A phenylalanine stands out from a helix of the target, a DUF4783 domain-containing protein from Rhodanobacteraceae, offering its ring to an 84-residue minibinder. Structures and changes in binding here all come from a prediction model, with nothing measured in the lab.

Target: MHRMIAITMLFALLALPAFAQQDAEQQKIAYLIDSVATLQGATFIRNGTEYDAKHAADHMRLKLRFAGSRVKTAEDFITYCGTGSSISGIKYTIRFRDGRVVDSATFLLGKLAEYEIGHEDHALIPPVH

Starting binder: GVSEELKREYQKMLYNLLRSAGVDVTEEEVKEFMSKVKPEYSPEDAGIMMVEYVLDLAKGENGLEAARRIADKMEKRMKEIRKR

Folding the sequences together gives this model.
Amino acid sequence: MHRMIAITMLFALLALPAFAQQDAEQQKIAYLIDSVATLQGATFIRNGTEYDAKHAADHMRLKLRFAGSRVKTAEDFITYCGTGSSISGIKYTIRFRDGRVVDSATFLLGKLAEYEIGHEDHALIPPVH
Amino acid sequence: GVSEELKREYQKMLYNLLRSAGVDVTEEEVKEFMSKVKPEYSPEDAGIMMVEYVLDLAKGENGLEAARRIADKMEKRMKEIRKR
Repeated sequence: MHRMIAITMLFALLALPAFAQQDAEQQKIAYLIDSVATLQGATFIRNGTEYDAKHAADHMRLKLRFAGSRVKTAEDFITYCGTGSSISGIKYTIRFRDGRVVDSATFLLGKLAEYEIGHEDHALIPPVH
Repeated sequence: GVSEELKREYQKMLYNLLRSAGVDVTEEEVKEFMSKVKPEYSPEDAGIMMVEYVLDLAKGENGLEAARRIADKMEKRMKEIRKR
């Protein structure tokens, strides 16, 4: 009986924060887009074409407009909007001011990890009296 | 799903907008692209594919503008079709 009650409470706990989780994911996605839009001195490379940070963020916003139910999490956003062209299969890359080239998905996953570390305490803290 | 009639409408729109953006594309190339849009795809999935296609072919500010115009037209068309 203890295991059945604990399992029920775990399922209920996982189900109850669904709307709060959706808001949290939207905040993560906004942070990721802003991280791209504000990157200084970076060149974004897509299918051999170079874009500045503003245009790269605009491309991601355009893809997000059509992502629909495919993008529920920040990880989904990175997969469907920030990784590469689903048509050519060519990954997006970022060339930084120092000449270093990194996959766009790697950059975004790093930013997501930074965001989640800074906000982890808020996700589970009960409200104060 | 995306019907064959909707695909033909999108094909014509896509070709015209790419040509106006200065992309040297043929009708056959656009038709070949549209053949990858499967009937089970949602209009949203087709939209992301079309935006990606424009951004792959058209460069700079002209390409971004063409992609925005396609996105706007598709959203308007989806609102006209959408029921529920």

That ring is the target's Phe66, and the binder's third and fourth helices meet over it. Each mutant is made from, and compared with, the incumbent: the best design so far.

## Mutant 1: Positions 44, 55 and 56

What does E44R/L55V/D56E do to the starting binder?

Prediction: Binding is much weaker. In the binder's third helix, Leu55 packs against target His59 and makes a backbone hydrogen bond to target Tyr51, while Glu44 and Asp56 only graze the target. Valine is shorter than leucine and less suited to a helix, which may matter, but the mutant has no reliable pose to inspect.

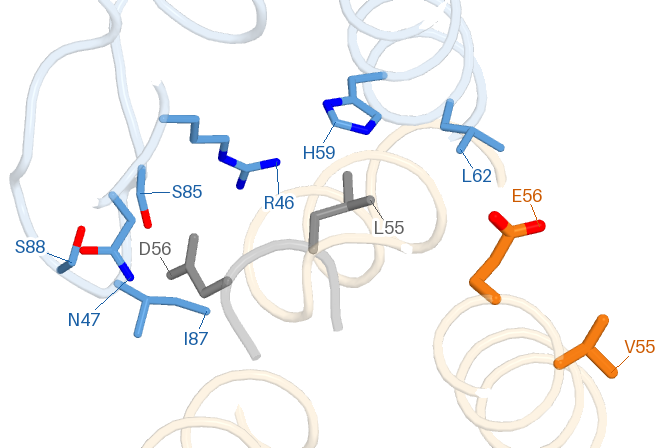
L55V and D56E overlaid on the earlier pose near target Asn47, His59 and Ser85, with old side chains gray, new ones orange and target residues blue. In every panel, a dashed line is a polar contact in that particular model; the description keeps to bonds found in a majority of the models.

## Mutant 2: The second helix

Can isoleucine stand in for phenylalanine, as in F33I?

Prediction: The replacement diminishes binding. The binder's Phe33 rests on Ile87 in a target loop. Isoleucine is hydrophobic too, yet the model cannot place this mutant with confidence, suggesting that the ring's size or shape matters.

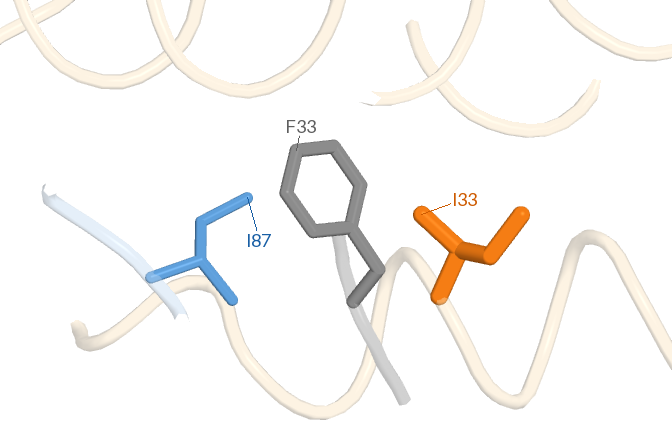
F33I beside target Ile87.

## Mutant 3: One methyl group

What follows from A71G, in the fourth helix?

Prediction: The mutant binds far worse. The binder's Ala71 touches target Phe66 with its methyl group. Glycine removes that group and tends to loosen helices, and either effect could explain why no dependable pose emerges.

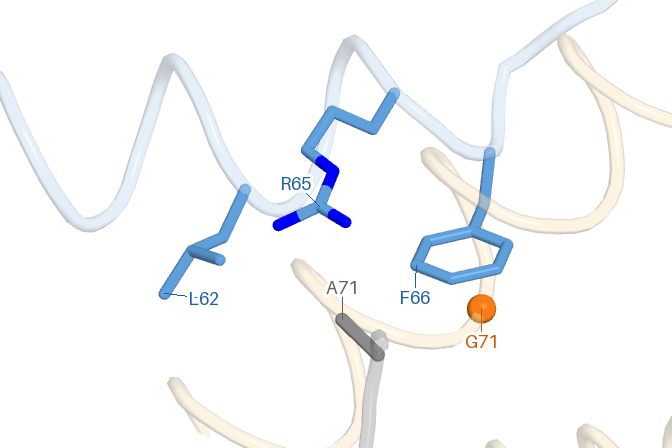
A71G superimposed on the earlier pose, with target Leu62, Arg65 and Phe66.

## Mutant 4: Two helices and a loop

How does F33L/E44L/K59Y fare?

Prediction: The combination is strongly unfavorable. The binder gives up its ring against target Ile87, a charge near target Phe66, and the loop lysine that lies on target Thr49. Losing Phe33 is a plausible cause, given F33I, but the docking is uncertain and the effects cannot be separated.

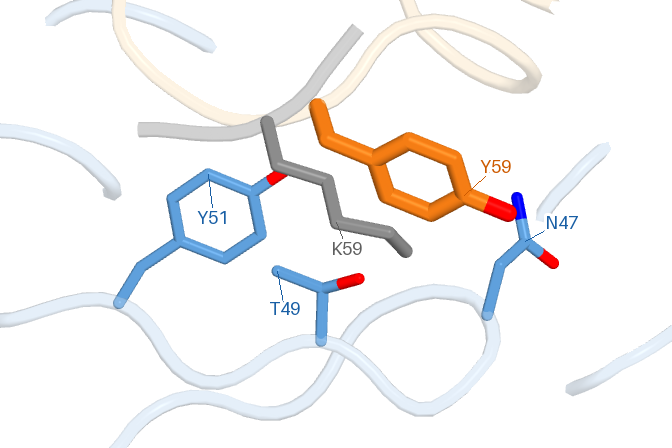
K59Y near target Asn47, Thr49 and Tyr51.

## Mutant 5: Trading polarity

What about E44Q/D72L/M78Q?

Prediction: Binding is far weaker, with no trustworthy pose. In the incumbent's fourth helix, Asp72 forms a salt bridge with target Arg65, and Met78 packs on target Phe66. Leucine cannot pair with a charge, and glutamine is a more polar neighbor for the ring, so both may contribute, alongside the neutralized Glu44.

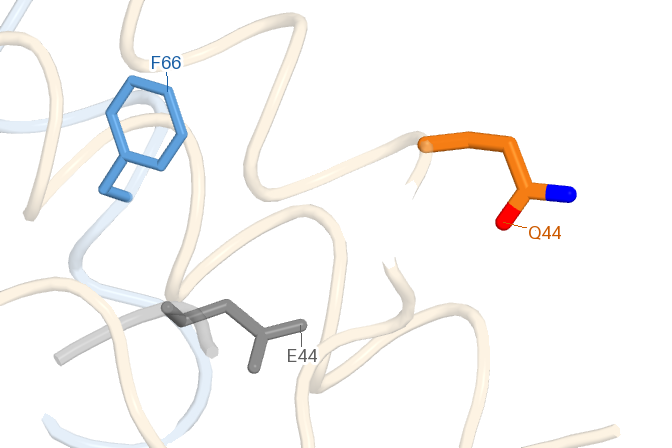
E44Q laid onto the earlier pose beside target Phe66.

## Mutant 6: Hydrophobic side chains

Does G47Y/E52I/M78I help or hurt?

Prediction: It diminishes binding. The binder's Glu52 forms a salt bridge with target Lys63 and hydrogen bonds to both the side chain and backbone of target Ser86. An isoleucine side chain can do none of this. Tyrosine at binder position 47 also adds bulk near target Phe66, but without a settled pose the cause stays open.

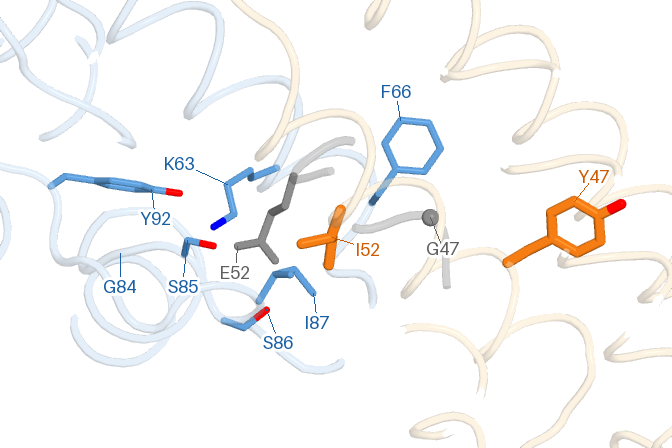
E52I and G47Y with target Lys63, Phe66, Ser86 and Ile87.

## Mutant 7: Positions 40, 51 and 55

Where does E40D/V51A/L55M lead?

Prediction: The mutant binds much worse and finds no convincing pose. The binder's Glu40, in a loop, has no steady target contact. Its Val51 packs on target Leu62 and Phe66, and its Leu55 on target His59. Shrinking one and making the other more flexible might loosen the fit, though neither is tested alone.

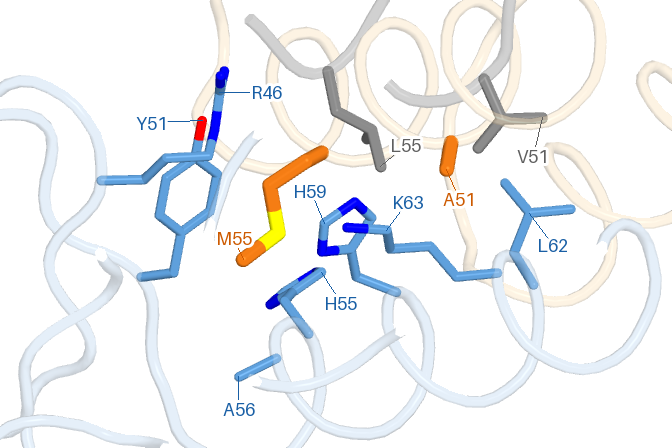
L55M and V51A near target Tyr51, His59, Leu62 and Lys63.

## Mutant 8: Across the helix pair

And L55N/R68L/A71V?

Prediction: These replacements greatly diminish binding. They put a short polar group where the binder meets target His59, remove Arg68's salt bridge to target Asp58, and bring a branched valine beside target Phe66. Asparagine and valine both tend to weaken helices, but the pose is too uncertain to reveal the cause.

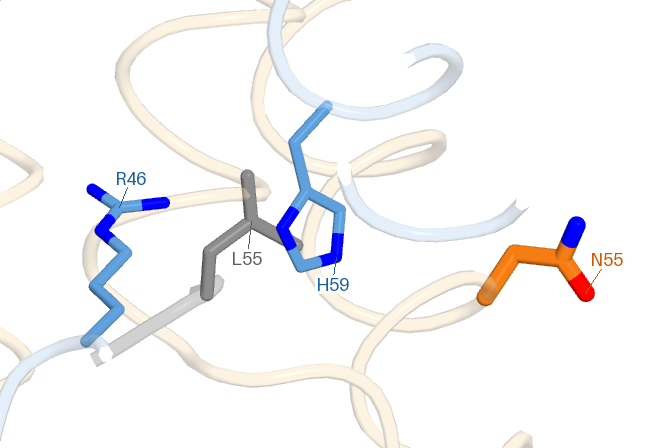
L55N overlaid on the earlier pose, with target Arg46 and His59.

## Mutant 9: Close relatives

What comes of the conservative set I48L/E52D/L64I?

Prediction: Binding is stronger, and this mutant becomes the incumbent. The binder's Asp52 keeps the bonds to target Lys63 and Ser86, adds a salt bridge to target Arg46, and packs on target Ser85. Binder Leu48 stays on Lys63 but leaves Phe66, while binder Ile64 keeps His55 and trades Asp58 for His59. The shorter acid may suit this polar patch, though the gain belongs to the trio.

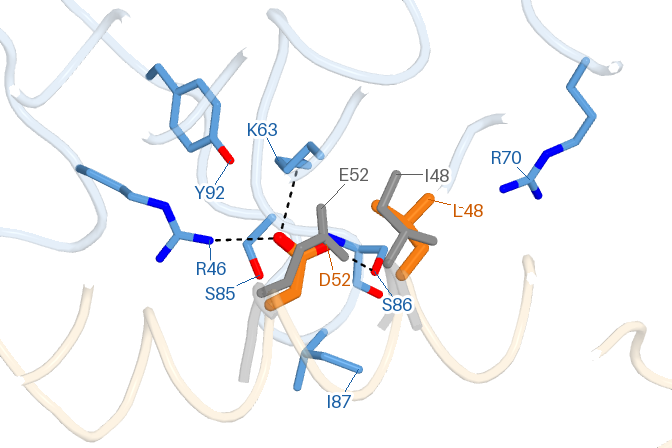
E52D and I48L with target Arg46, Lys63, Ser85 and Ser86.

## Mutant 10: A charge reversal

What does E44R do by itself?

Prediction: Binding is essentially unchanged, so the incumbent stays. Where the binder's Glu44 brushes target Phe66, arginine reaches the backbone of target Arg65 and forms a hydrogen bond, to no evident benefit. This hints that L55V or D56E drives the first mutant's loss, although the background now differs.

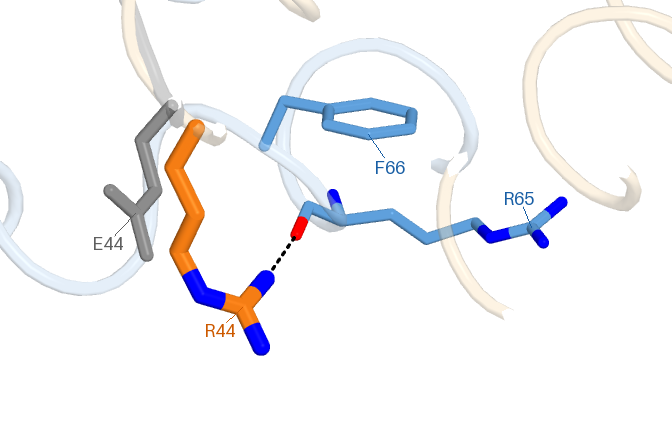
E44R beside target Arg65 and Phe66.

## Mutant 11: Along the third helix

How does the binder take D45P/V51N/L55M?

Prediction: The set is highly unfavorable, and the model settles on no firm pose. Proline removes the binder's salt bridge to target Arg70 and can disrupt a helix. Asparagine puts a polar group where Val51 meets target Phe66, and methionine replaces the leucine lying on target Arg46 and His59. Any of these could be responsible.

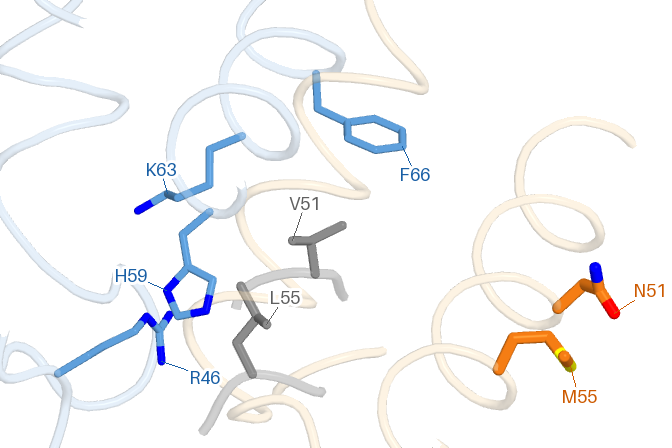
L55M and V51N superimposed on the earlier pose near target Arg46, His59, Lys63 and Phe66.

## Mutant 12: Alanine to leucine

What happens with A71L?

Prediction: Binding gets a large boost, making this the new incumbent. The binder's Ala71 reaches only target Phe66, whereas leucine packs on both Leu62 and Phe66. It probably fills hydrophobic space that alanine leaves open, while suiting a helix better than glycine or valine.

The surroundings adjust too. Binder Glu44 and Leu48 gain target Ala67, and Glu44 hydrogen bonds to target Ser69. Leu48 leaves target Lys63, and binder Asp52 and Leu55 release target Arg46, so that salt bridge appears dispensable.

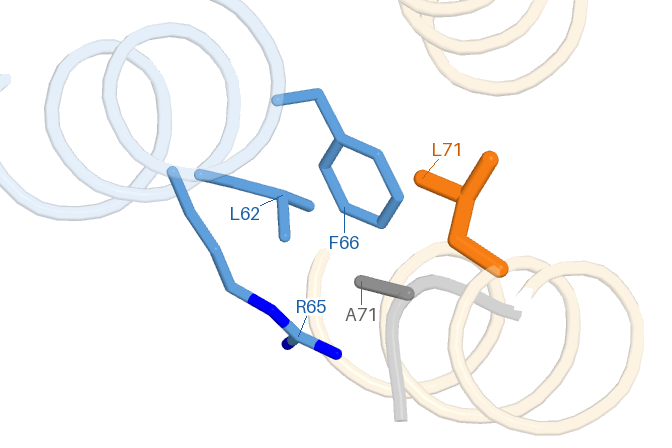
A71L with target Leu62, Arg65 and Phe66.

## Mutant 13: Positions 49, 64 and 68

What is the effect of M49I/I64F/R68L?

Prediction: The mutant binds worse. At binder position 64, phenylalanine keeps target His55 and His59 and adds Asp58 and Leu62, but loses Tyr51. Binder Ile49 only skims target Ile87, and binder Leu68 only skims target Leu62, where their predecessors pack. That thinner packing may outweigh both the ring's additions and a new salt bridge from binder Asp56 to target Arg46.

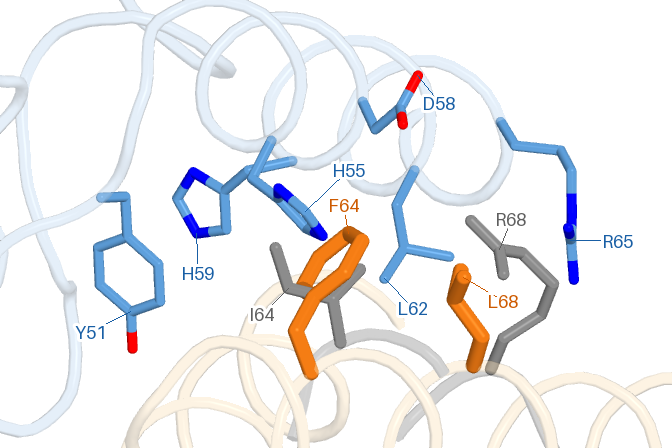
I64F and R68L near target Tyr51, His55, Asp58, His59 and Leu62.

## Mutant 14: A longer acid

Does the extra methylene of D45E matter?

Prediction: Binding stays about level, and the incumbent is kept. The binder's Glu45 still lies against target Arg70 but lacks the salt bridge that Asp45 makes. That charge pair seems to contribute little.

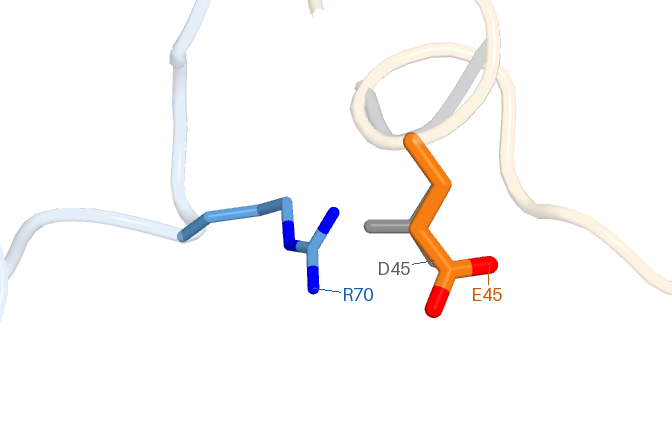
D45E beside target Arg70.

## Mutant 15: Less bulk, more acid

What should we expect from V51A/G60D/R68E?

Prediction: The combination is favorable and becomes the incumbent. Binder Arg68 sits near the like-charged target Arg65. Glutamate relieves that, keeps the packing on target Leu62 and hydrogen bonds to target His55, although it now neighbors another like charge, target Asp58.

Binder Ala51 keeps Phe66 but leaves Lys63, and binder Leu48 gains both while leaving Arg70. Binder Asp60 hardly meets the target, Asp56 gains a backbone hydrogen bond to target Asn47, and Glu44 loses target Gly68 and Ser69. No single replacement can be credited, but alanine at position 51 is evidently tolerated here.

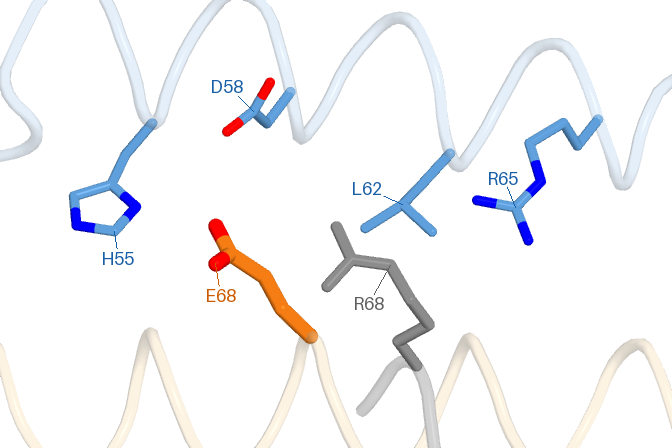
R68E with target His55, Asp58, Leu62 and Arg65.

## Mutant 16: Size and polarity

How does F33V/L48F/L71Q compare?

Prediction: Binding is much weaker, and the pose shifts. Binder Gln71 hydrogen bonds to the backbone of target Phe66 but loses leucine's packing on Leu62 and Phe66. Binder Phe48 trades target Lys63 for Arg70, Val33 still touches target Ile87, and Asp52 slips off target Ser85 and Ile87. Given A71L, the lost hydrophobic packing is a likely contributor, though it is not isolated.

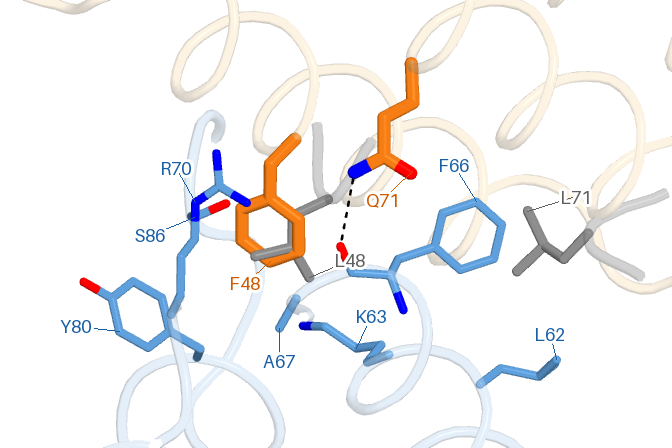
L48F and L71Q near target Leu62, Lys63, Phe66, Arg70 and Tyr80.

## What the target asks for

The best design is mutant 15, carrying I48L/V51A/E52D/G60D/L64I/R68E/A71L. It is predicted to bind far better than the starting binder, with a confidently modelled interface.

Final binder: GVSEELKREYQKMLYNLLRSAGVDVTEEEVKEFMSKVKPEYSPEDAGLMMADYVLDLAKDENGIEAAERILDKMEKRMKEIRKR

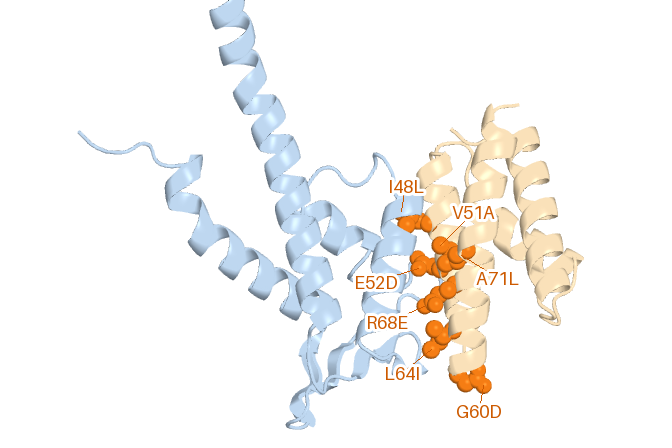
The final complex, with the target pale blue, the binder pale orange and side chains that differ from the start as orange spheres.

Above all, the predictions favor hydrophobic cover for target Leu62 and Phe66. Leucine at binder position 71 has the clearest support, with the binder's Leu48, Ala51, Met74 and Met78 also surrounding the ring. Farther out, they favor keeping binder Phe33 and Met49 on target Ile87, Leu55 on target His59 and Lys63, and Ile64 on target Thr49, Tyr51 and His55.

At the polar margins, the favored design uses acids: binder Asp52 for target Lys63 and Ser86, Glu68 for target His55, and Asp72 and Glu75 for target Arg65. Binder positions 44 and 45 tolerate arginine and glutamate, respectively.

The predictions argue against glycine at binder position 71 and isoleucine at 33. With less certainty, since these changes come only in combinations, they also discourage replacing Leu55, removing the acid at 52 or 72, putting proline at 45, and bringing polar side chains against Phe66 from positions 51, 71 or 78.